Reading a nanobody interface on ribosomal protein bS6

The surface covered by this nanobody runs across a helix, a neighbouring strand and the loop that follows it. It is rich in acidic side chains, with isoleucines, a proline and a few basic residues among them. The target is small ribosomal subunit protein bS6 from an unclassified Candidatus Melainabacteria organism. Every structure and binding verdict here comes from computation rather than experiment.

Target sequence: MQKAPVKNLYEALIIIKPNLSDDDIEKNISQVESAIKNYGGNIVRIEEPVRRKFTHKIKSFKEGYYISFLFNAPPESPNTLKRTLIISDDVLRHVVLRREN

Starting nanobody: QVQLVESGGGSVQAGGSLRLSCAASGTIKFVKQMGWFRQAPGKEREGVAALNTKDGSTYYADSVKGRFTVSLDNAKNTVYLQMNSLKPEDTALYYCAAGFVFSGVNINPDTYEYWGQGTQVTVSA

Co-folded model of the target and the binder:
Amino acid sequence: MQKAPVKNLYEALIIIKPNLSDDDIEKNISQVESAIKNYGGNIVRIEEPVRRKFTHKIKSFKEGYYISFLFNAPPESPNTLKRTLIISDDVLRHVVLRREN
Amino acid sequence: QVQLVESGGGSVQAGGSLRLSCAASGTIKFVKQMGWFRQAPGKEREGVAALNTKDGSTYYADSVKGRFTVSLDNAKNTVYLQMNSLKPEDTALYYCAAGFVFSGVNINPDTYEYWGQGTQVTVSA
Repeated sequence: MQKAPVKNLYEALIIIKPNLSDDDIEKNISQVESAIKNYGGNIVRIEEPVRRKFTHKIKSFKEGYYISFLFNAPPESPNTLKRTLIISDDVLRHVVLRREN
Repeated sequence: QVQLVESGGGSVQAGGSLRLSCAASGTIKFVKQMGWFRQAPGKEREGVAALNTKDGSTYYADSVKGRFTVSLDNAKNTVYLQMNSLKPEDTALYYCAAGFVFSGVNINPDTYEYWGQGTQVTVSA
């Protein structure tokens, strides 16, 4: 009998460009959600997108939308998700962290 | 920041009807699911009904299917719970909740970031 794959709890924080329309912001969120699901994860929660000013500019922008994704996924998923985020034109910065329990 | 205000609770005899309202305000443009939960004294909070505001899909707990209907008025940013054929077992504090999940509909309270303070529904035999 096979045991279920091990899944860990992760948080992905992404920062996207501030000059996007509301529709484009939603598309970015949906793309990250779909990527997490395609890599074998399941979303626990997506927190409210928040526009914040940076202490220092990121890629010439003074602010961006911060969006946090809490999800369960197999251990290999964070690296695959990071690769997807690195090539996105709209994502200014990302961090993927493992959460305890 | 999202604020949720429930109204429409009250006392009703078994077999009666009530309509609950939940008015949403604040930064609501990204809210993609709205749900109704209830908690009776001494019991755990349970999901009642939920609606995905993007695609209109709904979910109902088995205990309320065919009796309760959740709906959304986008112009008023208000979600409703029409409760028909009420039973004493429906007596509870009813909560409205909002979340930002963009696919499907989910009744798991962990997926909801914002919560109202609740409105009491009391159904007498």

Residues are numbered sequentially along each chain, without an antibody numbering scheme. All edits are in the binder. Each design is made from and compared with the incumbent, the best design so far, which at first is the starting nanobody.

What's the likely effect of Phe100Met/Ser103Arg? Likely a large loss in binding. In the incumbent's CDR3, Phe100 lies against target Ile46, Glu47, Glu48 and Pro49, while Ser103 hydrogen-bonds to target Glu33 and Lys37. The variant has no reliable modelled placement. Losing the flat ring could hurt, as could a positive charge near that lysine.

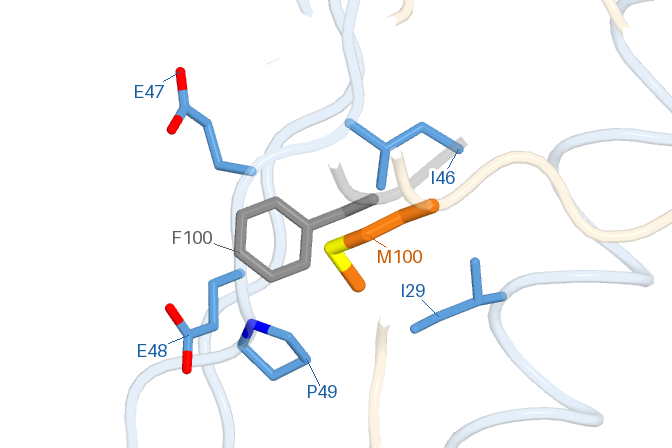
Phe100Met beside target Ile46, Glu47, Glu48 and Pro49, with the old side chain gray, the new one orange and target residues blue. These views use one predicted model apiece and draw its polar contacts as dashes; the text follows the consensus of the predictions, so the two can differ.

Is this binder improved by Gly104Asp/Glu113Asn? It appears so; predicted binding rises. In CDR3, Gly104 has no lasting contact, whereas Asp104 forms a salt bridge with target Lys37, which loses its hydrogen bond to binder Ser103. Glu113 sits close to the like charge of target Glu48; neutral Asn113 instead rests on target Arg45 and hydrogen-bonds to Glu47 and the Ile46 backbone. Added attraction and relieved repulsion may both help. This becomes the incumbent.

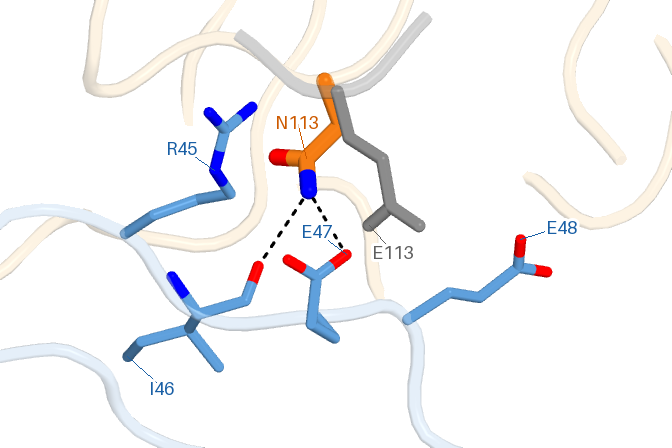
Glu113Asn beside target Arg45, Ile46, Glu47 and Glu48.

Does the Phe30Tyr/Asn113Tyr variant bind less well than the incumbent? Yes, it is predicted to bind far less well. Phe30, in CDR1, fits against target Asp22, Ile25, Glu26 and Pro49, and Asn113 supplies hydrogen bonds at the strand's end. The variant cannot be placed with confidence, so crowding by either tyrosine is only a guess.

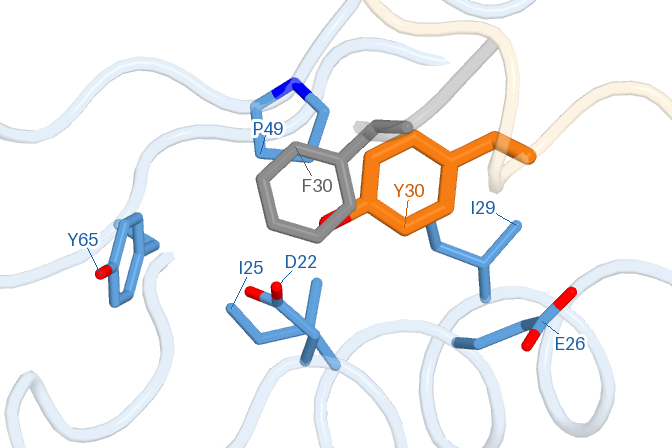
Phe30Tyr beside target Asp22, Ile25, Glu26 and Pro49.

If I introduce Ile28Phe/Phe100Tyr/Asp110Asn/Asn113Gln, does binding go down? Yes, it drops steeply in the model. Position 28 makes no stable contact either way. Tyr100 keeps the ring's packing and adds a hydrogen bond to target Glu48, and Asn110 gains a backbone bond to target Arg45. However, the longer Gln113 misses target Glu47, and binder Thr27 lets go of Glu48. These exchanges hardly explain so large a fall.

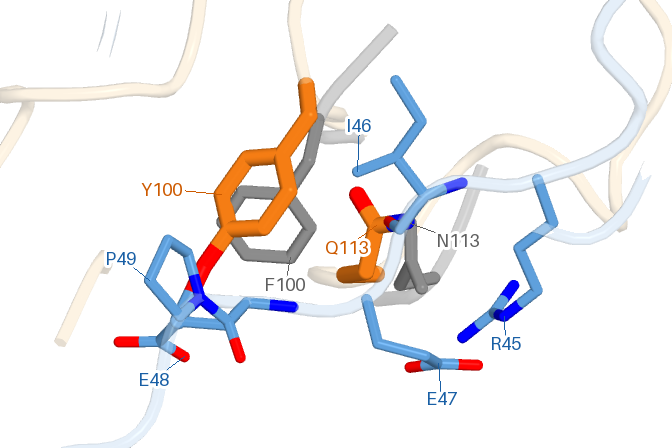
Phe100Tyr and Asn113Gln beside target Arg45 through Pro49.

How would you summarise the binding consequence of Phe30Tyr/Ser103Tyr? Greatly reduced binding is predicted. Tyr30 gains a hydrogen bond to target Asp22 but no longer touches Glu26. Tyr103 extends the serine's contact with target Glu33 to Ser34. Both designs containing Tyr30 fare badly, suggesting that its hydroxyl disturbs a close fit, although neither isolates it.

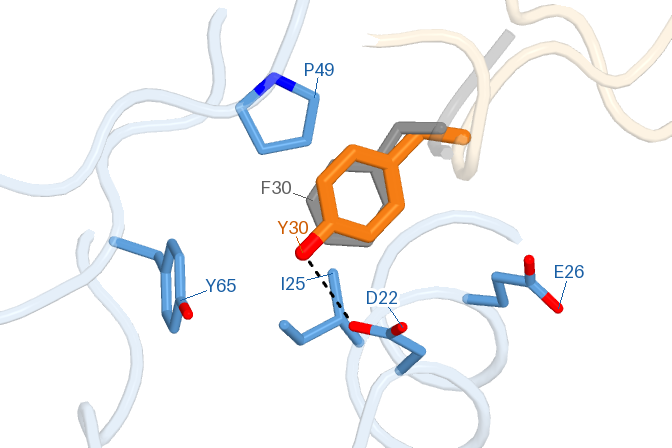
Phe30Tyr beside target Asp22, Ile25, Glu26, Pro49 and Tyr65.

Briefly, what does Phe100Leu do to binding? It impairs it, by prediction. Leucine still reaches target Ile46 and Glu48 but loses Glu47 and Pro49, and binder Asn113 loses its bond to Glu47. The smaller, branched side chain covers less of the loop, which seems costly in this incumbent.

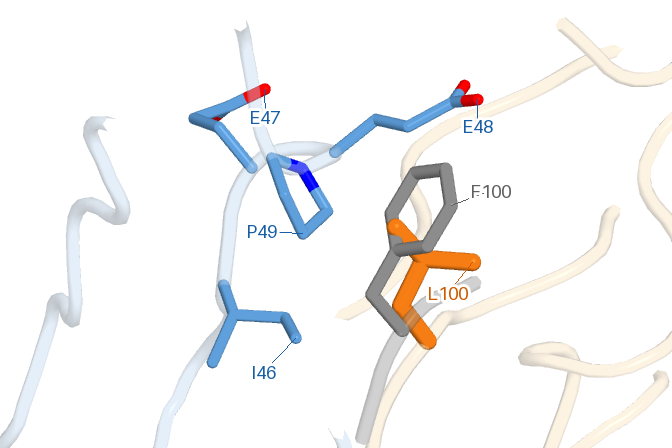
Phe100Leu beside target Ile46, Glu47, Glu48 and Pro49.

What's the likely effect of Lys32Arg? Likely a gain in binding. Both versions of this CDR1 residue lie against target Glu26 and form a salt bridge with it, so the contacts do not explain the difference. Arginine's broad guanidinium group may offer better hydrogen-bonding geometry here. This design is the new incumbent.

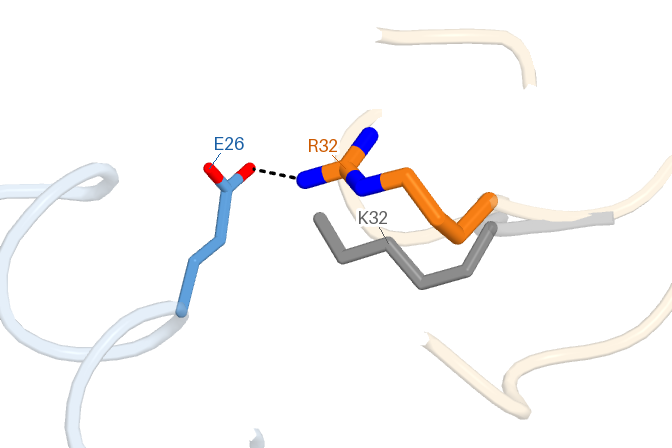
Lys32Arg beside target Glu26.

Is this binder improved by Phe102Gly/Ser103Asn? It appears not; predicted binding barely changes. Glycine gives up the ring's contact with target Glu26 and Ile29, but both edited CDR3 positions keep backbone hydrogen bonds to target Glu33. Binder Arg32 gains a salt bridge to Glu33, while binder Lys54 loses one to target Asp23. The ring at 102 seems dispensable, and the incumbent stays.

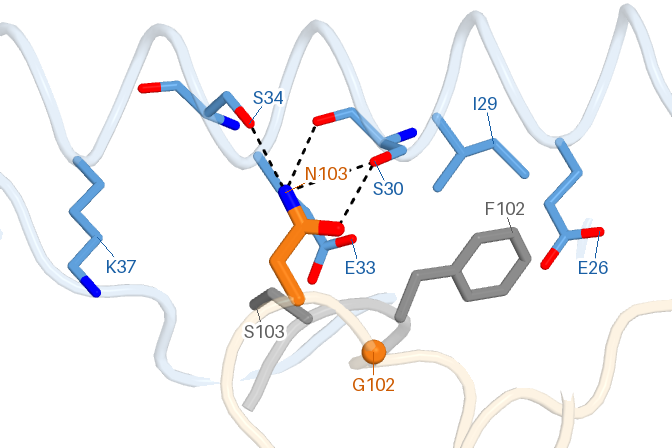
Ser103Asn and Phe102Gly beside target Glu26, Ile29, Glu33 and Lys37.

Does the Arg32Thr/Phe100Tyr variant bind less well than the incumbent? Yes, less well in the model. Short, neutral Thr32 loses the salt bridge to target Glu26 and finds no replacement. Tyr100 again keeps its packing and hydrogen-bonds to target Glu48. The missing charge is a plausible cause, but the tyrosine may contribute too.

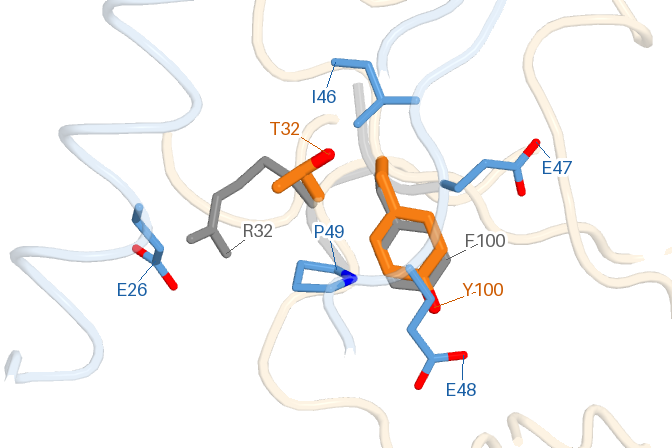
Phe100Tyr and Arg32Thr beside target Glu26 and Ile46 through Pro49.

If I introduce Lys54Arg/Phe100Trp/Asp110Pro/Tyr112Trp, does binding go down? Yes, a sharp drop is predicted. In CDR2, Lys54 pairs with target Asp23 and Glu26, whereas Arg54 keeps only Glu26. Trp100 retains just target Glu48, and binder Asn113 loses its bond to Glu47. Positions 110 and 112 only graze the strand before and after. The larger ring may fit the loop poorly, though the blame cannot be separated.

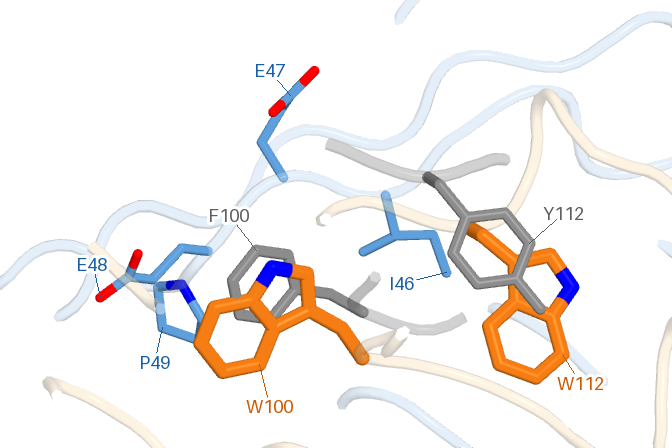
Phe100Trp and Tyr112Trp, with target Ile46, Glu47, Glu48 and Pro49.

How would you summarise the consequence of Lys29Gln/Phe30Leu/Arg32Leu/Tyr114Phe? Much weaker binding is expected. These edits remove the charges that pair Lys29 with target Asp22 and Arg32 with target Glu26. They also remove the Phe30 ring and the Tyr114 hydroxyl that bonds to target Glu48. No dependable bound arrangement emerges, plausibly because so much of the grip on the acidic surface goes at once.

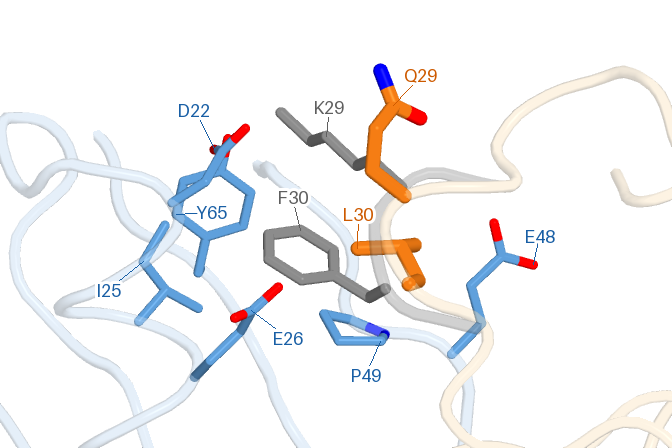
Phe30Leu and Lys29Gln, laid onto the earlier design's pose, beside target Asp22, Ile25, Glu26 and Pro49.

Briefly, what does Arg32Lys/Phe100Ser do to binding? It impairs it severely in the model. Lys32 keeps the salt bridge to target Glu26 but no longer packs against it. Ser100 merely brushes target Ile46, leaving the loop that phenylalanine covers. A small polar residue probably cannot replace that surface, and the return to lysine may add to the cost.

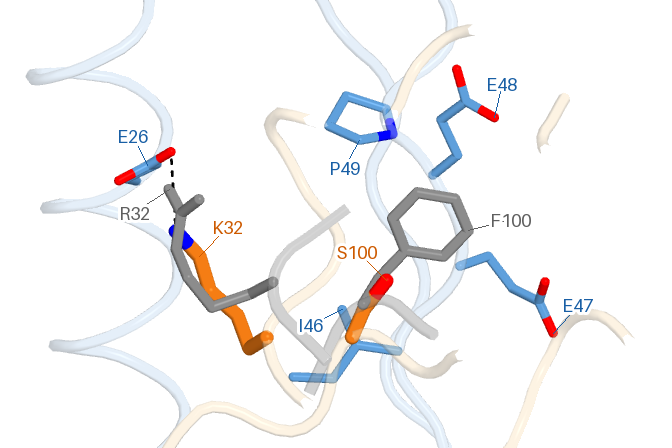
Phe100Ser and Arg32Lys beside target Glu26 and Ile46 through Pro49.

What's the likely effect of Gly99Ser/Phe102Ser/Asn106Thr/Asp110Glu? Likely a gain in binding. Positions 99 and 106 make no lasting target contact. Ser102 sheds the ring's packing but keeps the backbone bond to target Glu33. The longer Glu110 now lies on target Val44 and makes a backbone bond to Arg45. Binder Val101 gains contact with target Ile43 and Arg45, and binder Arg32 trades its Glu26 salt bridge for a hydrogen bond to target Ser30. CDR3 may sit better along the strand, though no single edit earns the credit. All four pass into the new incumbent.

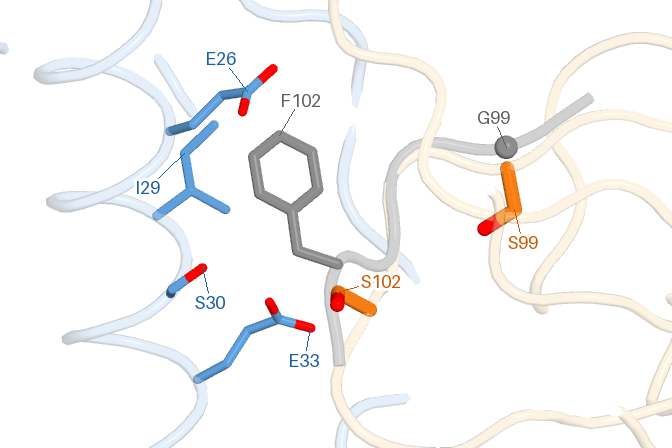
Phe102Ser and Gly99Ser, with target Glu26, Ile29, Ser30 and Glu33.

Is this binder improved by Val101Phe? It appears not; predicted binding worsens greatly. Valine nestles against target Ile43, Arg45 and Ile46. Phenylalanine keeps Ile46 but reaches toward Glu26, Ile29 and Pro49 instead. Binder Phe30 loses target Glu26, and binder Phe100 loses target Glu47. Despite some new polar contacts elsewhere, the ring seems to abandon the strand and disturb its neighbours.

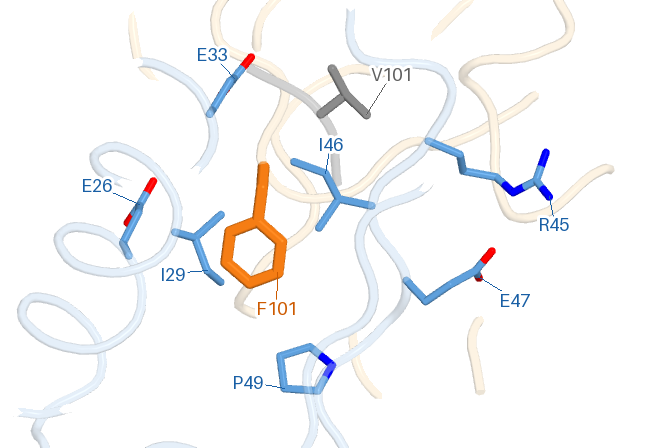
Val101Phe beside target Glu26, Ile29, Arg45, Ile46 and Pro49.

Does the Tyr112Trp variant bind less well than the incumbent? Yes, the prediction is weaker. Tyr112 makes a backbone hydrogen bond to target Arg45, which Trp112 only skims. Binder Thr111 also loses its bond to the backbone of target Val44. The bulkier ring may shift this stretch of CDR3 out of alignment with the strand.

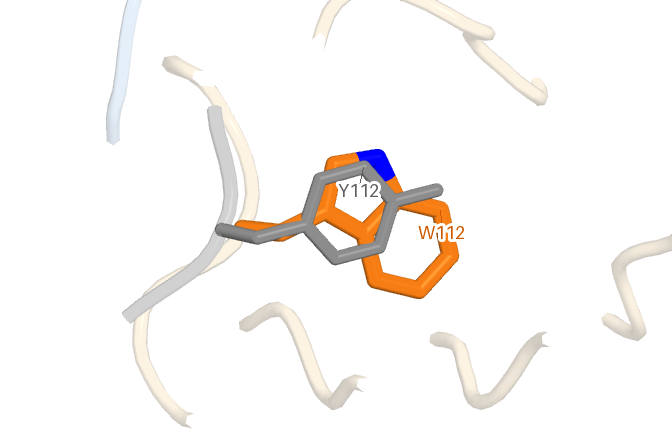
Tyr112Trp, with no target residue close enough to be drawn.

If I introduce Phe100Leu into this incumbent, does binding go down? No, it holds about steady in the model. Leu100 touches only target Ile46, and binder Asn113 again loses target Glu47, but binder Arg32 recovers its salt bridge with target Glu26. That recovery, or the revised CDR3, may offset an edit that was costly earlier. The incumbent keeps phenylalanine.

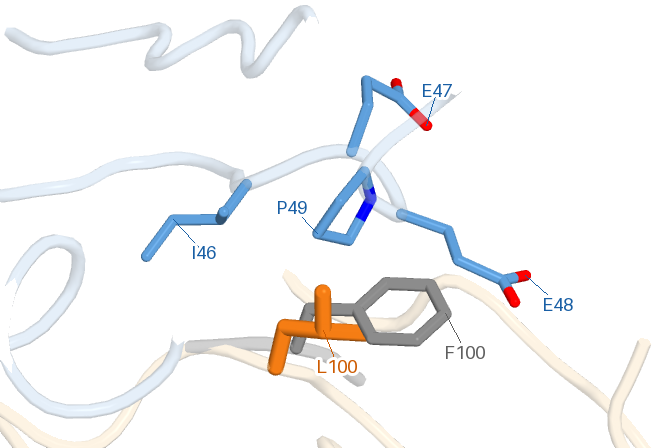
Phe100Leu beside target Ile46 through Pro49.

How would you summarise the consequence of Ser102Asp/Tyr112Thr? Sharply reduced binding is predicted. Both positions keep their backbone bonds, to target Glu33 and Arg45 respectively. However, Asp102 brings a negative charge close to Glu33, and binder Ser103 loses its hold on that glutamate. Repulsion is a reasonable explanation, though losing the ring at 112 may also matter.

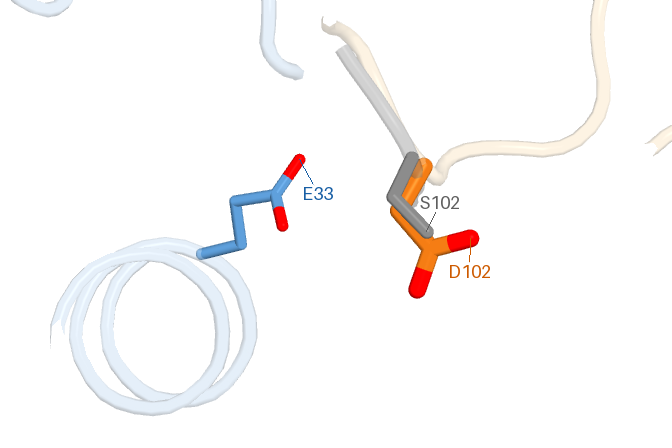
Ser102Asp beside target Glu33.

Briefly, what does Arg32Lys/Phe100Leu do to binding? It has little predicted effect. Lys32 exchanges the bond to target Ser30 for a salt bridge with Glu26, while binder Lys54 loses its own bridge there. Leu100 retains target Ile46 and Glu48 but misses Glu47 and Pro49. This incumbent seems to tolerate the conservative pair, and it stays in place.

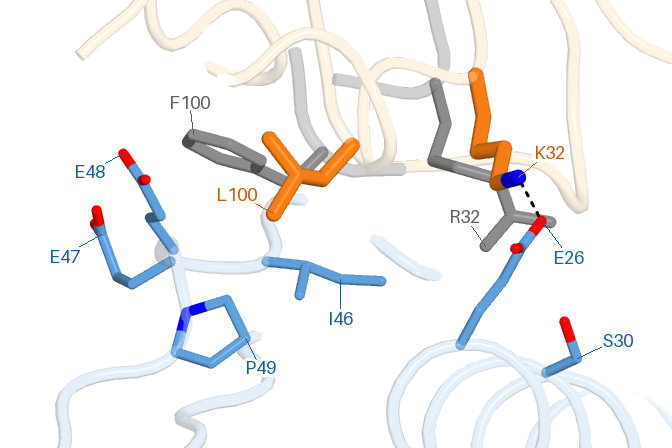
Phe100Leu and Arg32Lys beside target Glu26, Ser30 and Ile46 through Pro49.

The best design overall carries Lys32Arg/Gly99Ser/Phe102Ser/Gly104Asp/Asn106Thr/Asp110Glu/Glu113Asn. It is predicted to bind far better than the starting nanobody, with a confidently modelled interface.

Final nanobody: QVQLVESGGGSVQAGGSLRLSCAASGTIKFVRQMGWFRQAPGKEREGVAALNTKDGSTYYADSVKGRFTVSLDNAKNTVYLQMNSLKPEDTALYYCAASFVSSDVTINPETYNYWGQGTQVTVSA

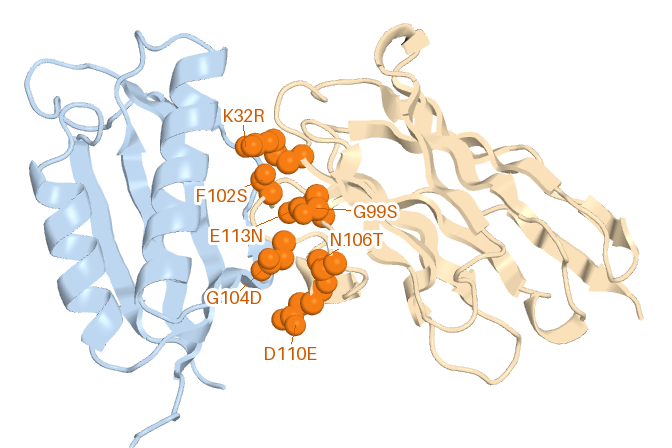
The final complex, with the target pale blue, the binder pale orange and side chains that differ from the start shown as orange spheres.

Along the target's helix, the predictions favor complementary charges: binder Lys29 facing target Asp22, binder Lys54 and Arg32 near target Glu26 and Ser30, and binder Asp104 facing target Lys37. They favor phenylalanine at binder positions 30 and 100, on either side of target Pro49, although leucine at 100 is tolerated with the final CDR3. Binder position 102 can be small and neutral, meeting target Glu33 through its backbone.

Along the strand and loop, the predictions favor compact Val101, the hydrogen bonds made by binder Glu110, Thr111 and Tyr112, a short neutral amide at 113, and Tyr114 against target Glu48. The clearest edits to avoid are Val101Phe and Tyr112Trp, each tested alone. Combined edits also argue against acids beside target Glu33 or Glu48, tyrosine at binder position 30, loss of CDR1's positive charges, and serine, methionine, tyrosine or tryptophan at binder position 100.